Biochemist: The target is a carbohydrate binding module xylan-binding domain-containing protein from Hyphomicrobiales.

Target sequence: MKTFLSIAATAAFAAIQLSGATADTAGTRVTVQIAGEAYEGQPEFEVRFGGQVIGRGELTAGIDTVSEGRLFFSPDPDKYLETFEFMVSDKDFQRNAALTVHLMNDRFKEEAWGRDRNIFIRSITVNGKKVFSRNLQLETDAKPEKVDYQAGLLPVYRQNQRAVAQPPAGGWPSPDGRTSRLTVQPHIPAAGG

Starting minibinder: MLKGVKLTEDEKNRPRDIGYQVEMRSGGKMLREPIEEVLEEYRDELPPESLEKIRKALLQFVQ

Structural biologist: Every structure and effect on binding here is a computed prediction, presumably a reasonable guess, but not a measurement.

Biochemist: What do p.Arg16Asp and p.Glu41Tyr do to the binder?

Structural biologist: Arg16, in helix 1, forms salt bridges with target Asp106 and Asp116 and rests on Phe108; Glu41, in helix 2, has no steady contact. The pair underperforms in silico, with no reliable pose. Aspartate facing acidic residues could be repelled, though neither mutation is isolated.

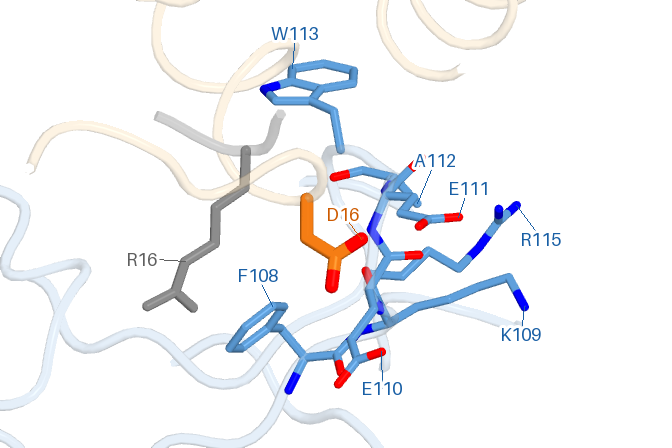
Binder p.Arg16Asp overlaid on the earlier pose near target Phe108 and Trp113, with the old side chain gray, the new orange and target residues blue. Dashes in these pictures mark polar contacts in a single prediction; the text goes by what most predictions agree on, which may be fewer bonds.

Biochemist: Next come p.Leu7Val, p.Glu41Asp and p.Phe61Tyr.

Structural biologist: Loop residue Leu7 touches target Glu111, Glu41 has no lasting partner, and Phe61 in helix 3 lies against target Trp113. In silico the variant performs about the same, so the starting design stays. Val7 loses its contact, Asp41 gains none, and Tyr61 preserves the aromatic packing.

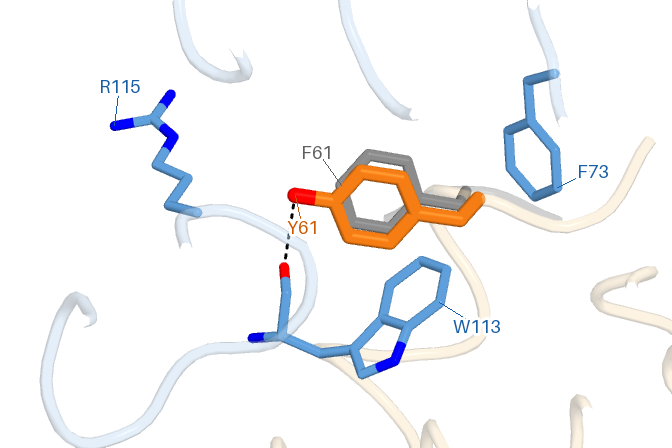
Binder p.Phe61Tyr with target Phe73, Trp113 and Arg115.

Biochemist: What about p.Pro15Tyr, in helix 1?

Structural biologist: The proline sits against target Glu111 and Ala112. Tyrosine outperforms it in silico and is carried forward. Tyr15 packs on target Phe108 and Trp113 and hydrogen-bonds to the Glu110 backbone, so a large ring seems to suit this aromatic patch. The pose also shifts: binder Asn13 gains hydrogen bonds to target Arg158, while Arg16 loses its links to Ala112, Asp116 and Tyr157.

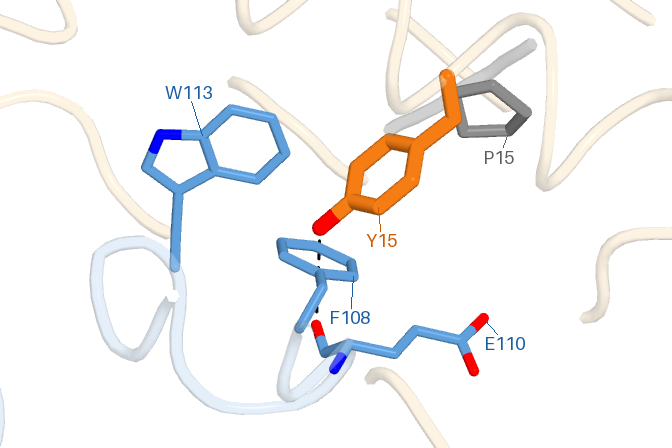
Binder p.Pro15Tyr, with the old binder overlaid on the new pose, beside target Phe108, Glu110 and Trp113.

Biochemist: And p.Arg16Val with p.Gly28Trp?

Structural biologist: Arg16 still pairs with target Asp106 and packs on Phe108 and Arg158; loop residue Gly28 grazes target Arg70, Phe72 and Phe73. This variant heavily underperforms the best design so far in silico and has no dependable pose. Valine cannot form the salt bridge, and tryptophan may crowd the loop.

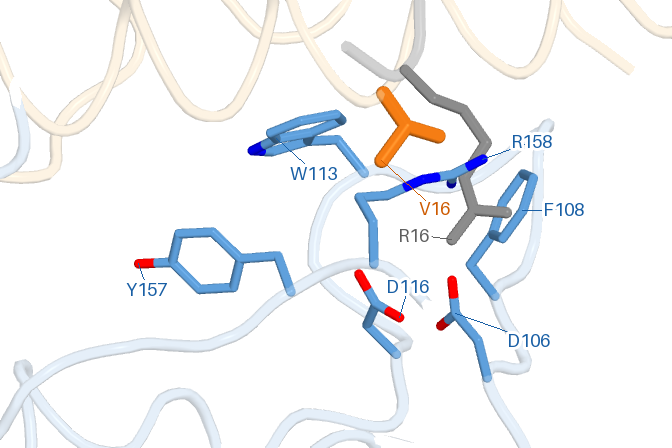
Binder p.Arg16Val amid target Asp106, Phe108, Asp116 and Arg158.

Biochemist: How do p.Gln21Leu and p.Met24Pro fare?

Structural biologist: Both helix 1 residues touch target Glu145. Met24 also contacts Leu138 and Tyr157 and shares a backbone hydrogen bond with Asp148. The combination underperforms in silico, and its placement is uncertain. Proline lacks an amide hydrogen and disrupts helices, making it the likelier, though unproven, cause.

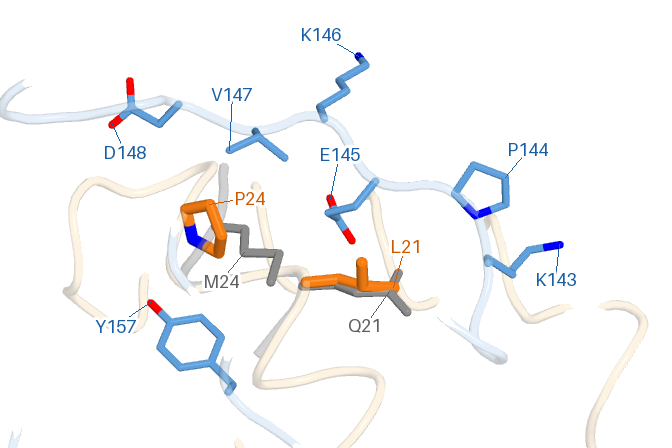
Binder p.Met24Pro and p.Gln21Leu overlaid on the earlier pose near target Glu145, Asp148 and Tyr157.

Biochemist: What happens with p.Met30Lys alone?

Structural biologist: Met30 reaches from a loop onto target Trp113. Lysine underperforms in silico by a wide margin, leaving no credible pose. That spot probably favors a flexible, uncharged side chain against the ring.

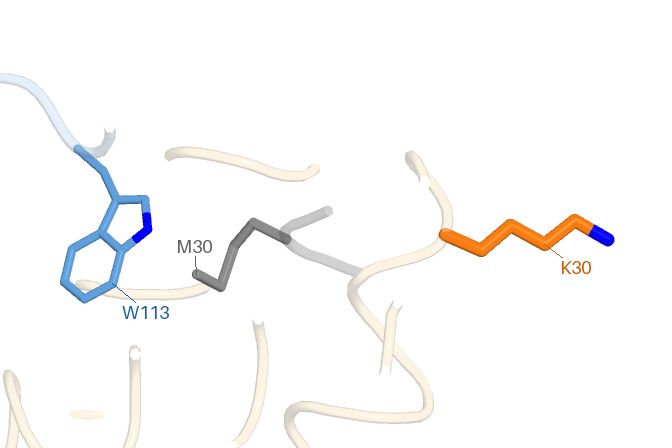
Binder p.Met30Lys overlaid on the earlier pose beside target Trp113.

Biochemist: Then p.Glu23Leu with p.Gln63Asp?

Structural biologist: Glu23, in helix 1, forms a salt bridge with target Arg70, hydrogen-bonds to Trp113 and leans on Tyr157. Terminal Gln63 only brushes target Phe73. Together the mutations underperform in silico, without a trustworthy pose. Leucine cannot supply the glutamate's polar bonds, which may be the reason.

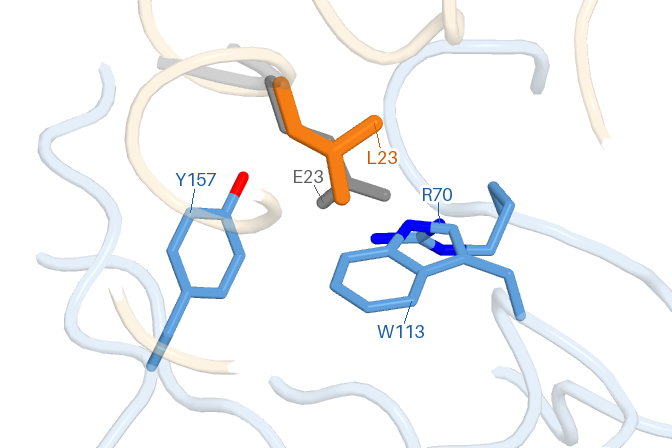
Binder p.Glu23Leu overlaid on the earlier pose with target Arg70, Trp113 and Tyr157.

Biochemist: Where do p.Lys29Arg and p.Glu41Met lead?

Structural biologist: Loop residue Lys29 rests on target Phe73, and Glu41 now has a backbone-mediated hydrogen bond with target Lys143. The pair outperforms in silico, becoming the best design so far. Arg29 stays on Phe73, while Met41 packs against Lys143. Arginine's flat end may suit the ring, or methionine the lysine's hydrocarbon stem; the credit cannot be divided.

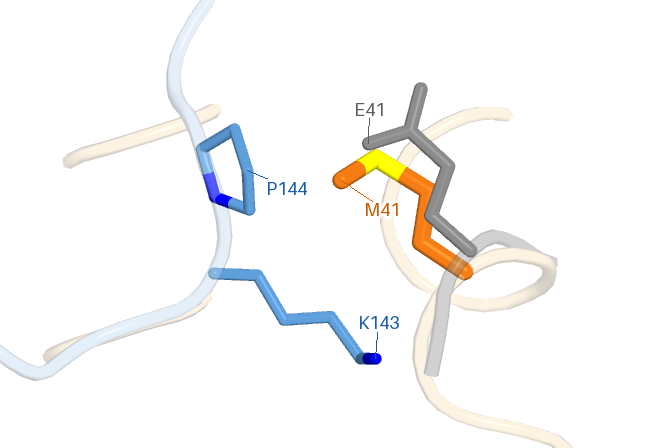
Binder p.Glu41Met next to target Lys143 and Pro144.

Biochemist: The next step combines p.Leu2Pro, p.Gln21Ala and p.Phe61Tyr.

Structural biologist: Leu2, near the N-terminus, skims target Glu110 and Glu111; Gln21 touches Glu145; Phe61 lies on Glu111, Ala112 and Trp113. In silico this set outperforms, and all three are kept. Pro2 scarcely meets the target, Ala21 loses its contact, and Tyr61 hydrogen-bonds to the target's Glu111 backbone. Meanwhile binder Tyr15 lets go of Phe108 and Glu110, and Tyr20 stops packing on Asp116. The added hydroxyl may help, but it brought no predicted gain earlier, with other mutations and another pose.

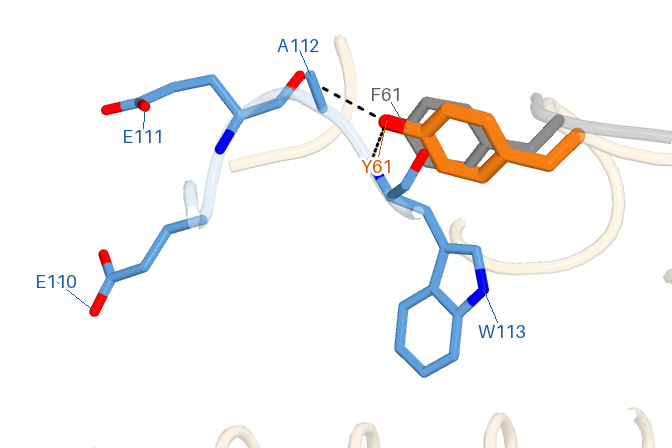
Binder p.Phe61Tyr alongside target Glu111, Ala112 and Trp113.

Biochemist: What of p.Tyr20Phe plus p.Glu45Gln?

Structural biologist: Tyr20, in helix 1, nestles against target Trp113, Tyr157 and Arg158 and hydrogen-bonds to Asp116. Glu45, in helix 2, forms a salt bridge with target Lys143. The variant severely underperforms in silico, and no convincing pose emerges. One mutation removes a hydroxyl and the other a charge; either loss could be responsible.

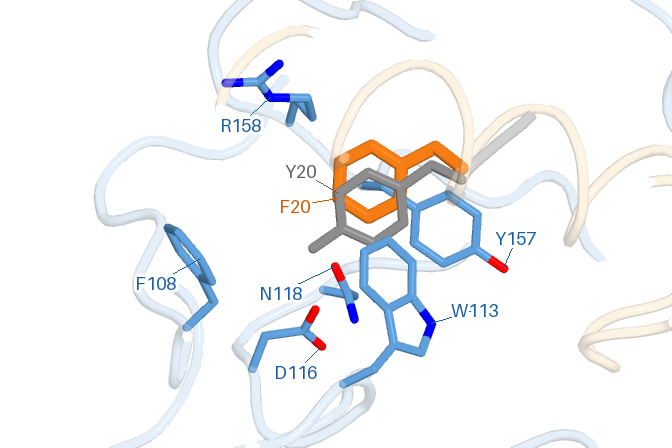
Binder p.Tyr20Phe overlaid on the earlier pose near target Trp113, Asp116, Tyr157 and Arg158.

Biochemist: And at the chain ends, p.Met1Asn and p.Gln63Lys?

Structural biologist: Met1 shares a backbone hydrogen bond with target Glu110, while Gln63 has no regular partner. These outperform the best design so far in silico and are retained. Asn1 still has a backbone-mediated bond with Glu110, and Lys63 makes no steady contact, so the contacts offer little explanation.

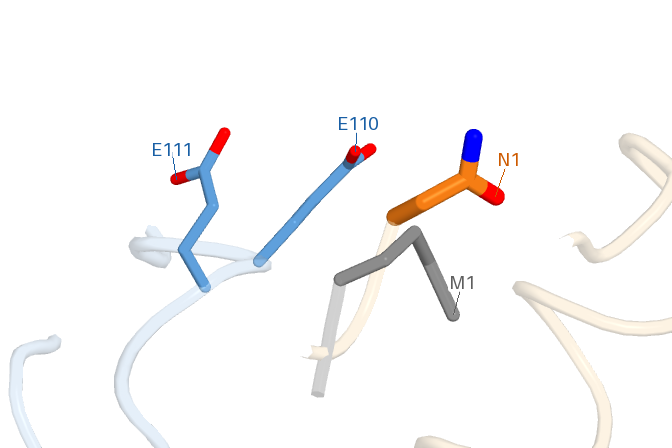
Binder p.Met1Asn by target Glu110 and Glu111.

Biochemist: What does p.Arg16Phe do by itself?

Structural biologist: Arg16 holds its salt bridge to target Asp106 and its packing on Phe108 and Arg158. Phenylalanine greatly underperforms in silico. It packs on target Phe108, Glu110 and Trp113, but the salt bridge disappears, as do binder Lys12's packing on Glu110 and Tyr61's bond to the Trp113 backbone. With the aspartate and valine variants, this suggests the position needs a long, positive side chain.

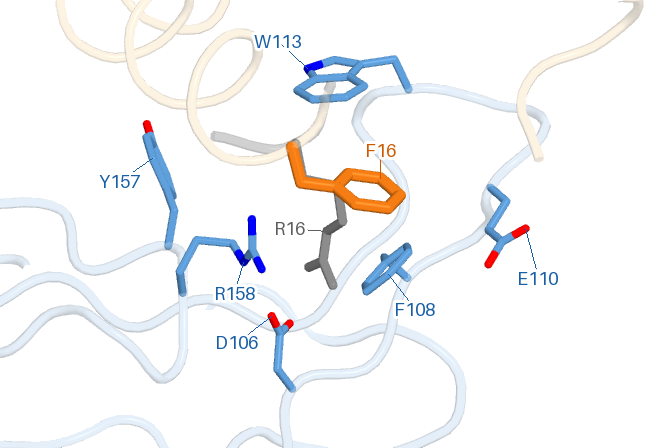
Binder p.Arg16Phe among target Asp106, Phe108, Glu110 and Trp113.

Biochemist: How about p.Arg29Ile and p.Glu37Val?

Structural biologist: Arg29 lies on target Phe73; Glu37, in helix 2, has no stable contact. In silico, the pair underperforms by a long way. Ile29 still meets Phe73, Val37 gains nothing, and binder Tyr61 loses its bond to the target's Trp113 backbone. Those small changes hardly explain so large a drop.

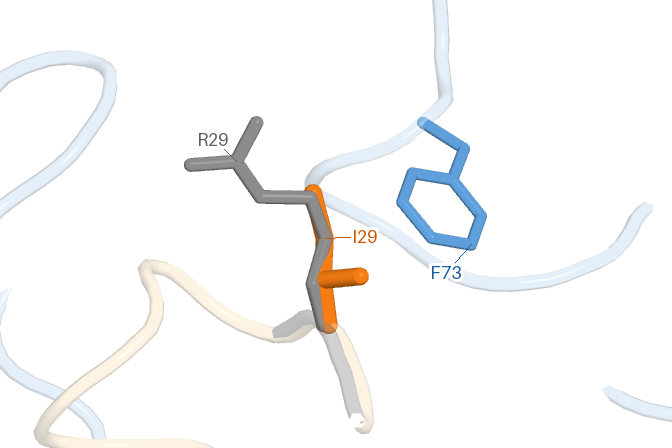
Binder p.Arg29Ile against target Phe73.

Biochemist: And p.Glu23Val together with p.Met30Trp?

Structural biologist: Both original residues touch target Trp113, and Glu23 also pairs with Arg70. The result drastically underperforms in silico and cannot be placed reliably. Valine, like leucine, forfeits the salt bridge, and tryptophan may be too bulky to replace methionine, but their effects are inseparable here.

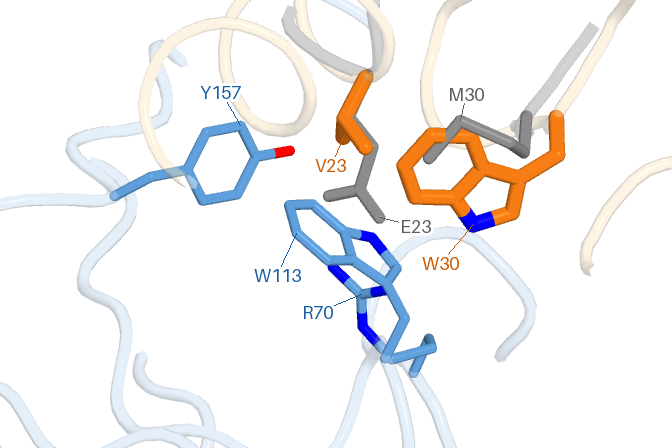
Binder p.Glu23Val and p.Met30Trp overlaid on the earlier pose near target Arg70, Trp113 and Tyr157.

Biochemist: What follows from p.Tyr61Leu?

Structural biologist: Tyr61 packs on target Trp113 and hydrogen-bonds to the backbone of Glu111 and Trp113. Leucine underperforms in silico. It still touches Trp113 but cannot make those bonds; binder Asn1 loses its bond to Glu110, Lys12 its packing there, and Leu58 its hold on Trp113. Tyrosine's ring and hydroxyl probably steady this region.

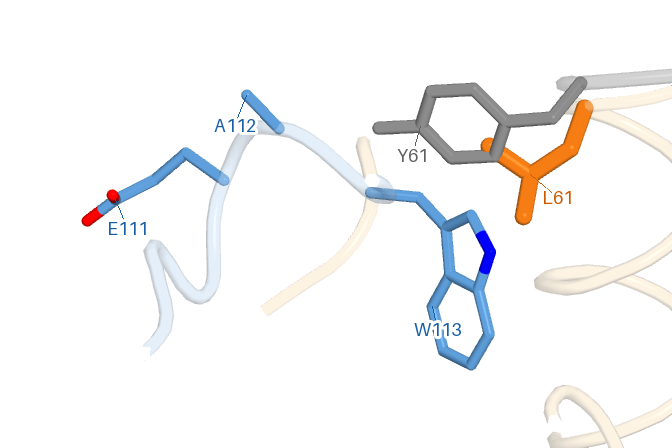
Binder p.Tyr61Leu with target Glu111, Ala112 and Trp113.

Biochemist: And p.Tyr15Phe?

Structural biologist: At this point Tyr15 rests on target Phe108 and Trp113. Removing its hydroxyl yields a variant that underperforms sharply in silico. Phe15 keeps only Trp113, while binder Lys12 loses packing on Glu110, and Leu58 and Tyr61 lose links to Trp113. The hydroxyl may help position the ring, though it has no evident hydrogen bond in the best design so far.

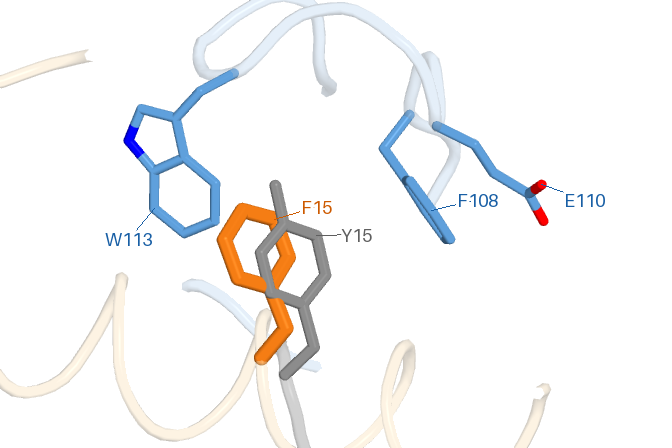
Binder p.Tyr15Phe beside target Phe108, Glu110 and Trp113.

Biochemist: Which design comes out on top?

Structural biologist: The one carrying p.Met1Asn, p.Leu2Pro, p.Pro15Tyr, p.Gln21Ala, p.Lys29Arg, p.Glu41Met, p.Phe61Tyr and p.Gln63Lys. It far outperforms the start in silico, with a confidently predicted interface.

Final sequence: NPKGVKLTEDEKNRYRDIGYAVEMRSGGRMLREPIEEVLEMYRDELPPESLEKIRKALLQYVK

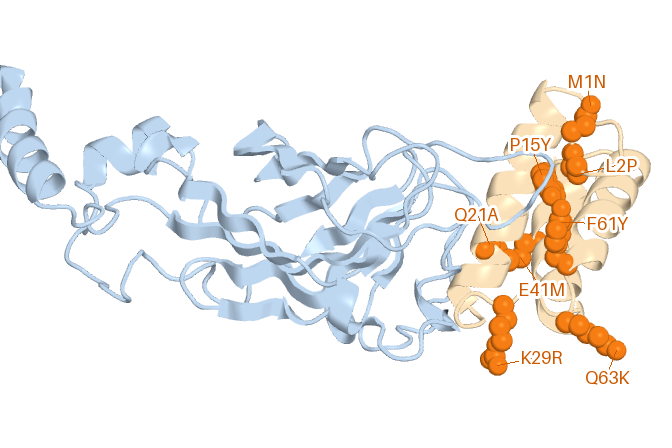
The final complex, with the target pale blue, the binder pale orange and side chains that differ from the start as orange spheres.

Biochemist: So what does this target want from a binder?

Structural biologist: The predictions favor surrounding target Trp113 with binder tyrosines at 15, 20 and 61, plus Met30 and Leu58. Around that core they favor matched charges: binder Arg16 with target Asp106, Glu23 with Arg70, Lys12 with Glu110, Asp17 with Arg158, and Glu45 with Lys143. Binder Met24 adds hydrophobic packing and a backbone bond to target Asp148, while Arg29 covers Phe73 and Met41 meets Lys143.

Single mutations give the clearest predicted warnings: avoid phenylalanine at binder positions 15 and 16, lysine at 30 and leucine at 61. Combined mutations argue more tentatively against hydrophobic replacements for Glu23, proline at 24, and removing Tyr20's hydroxyl or Glu45's charge.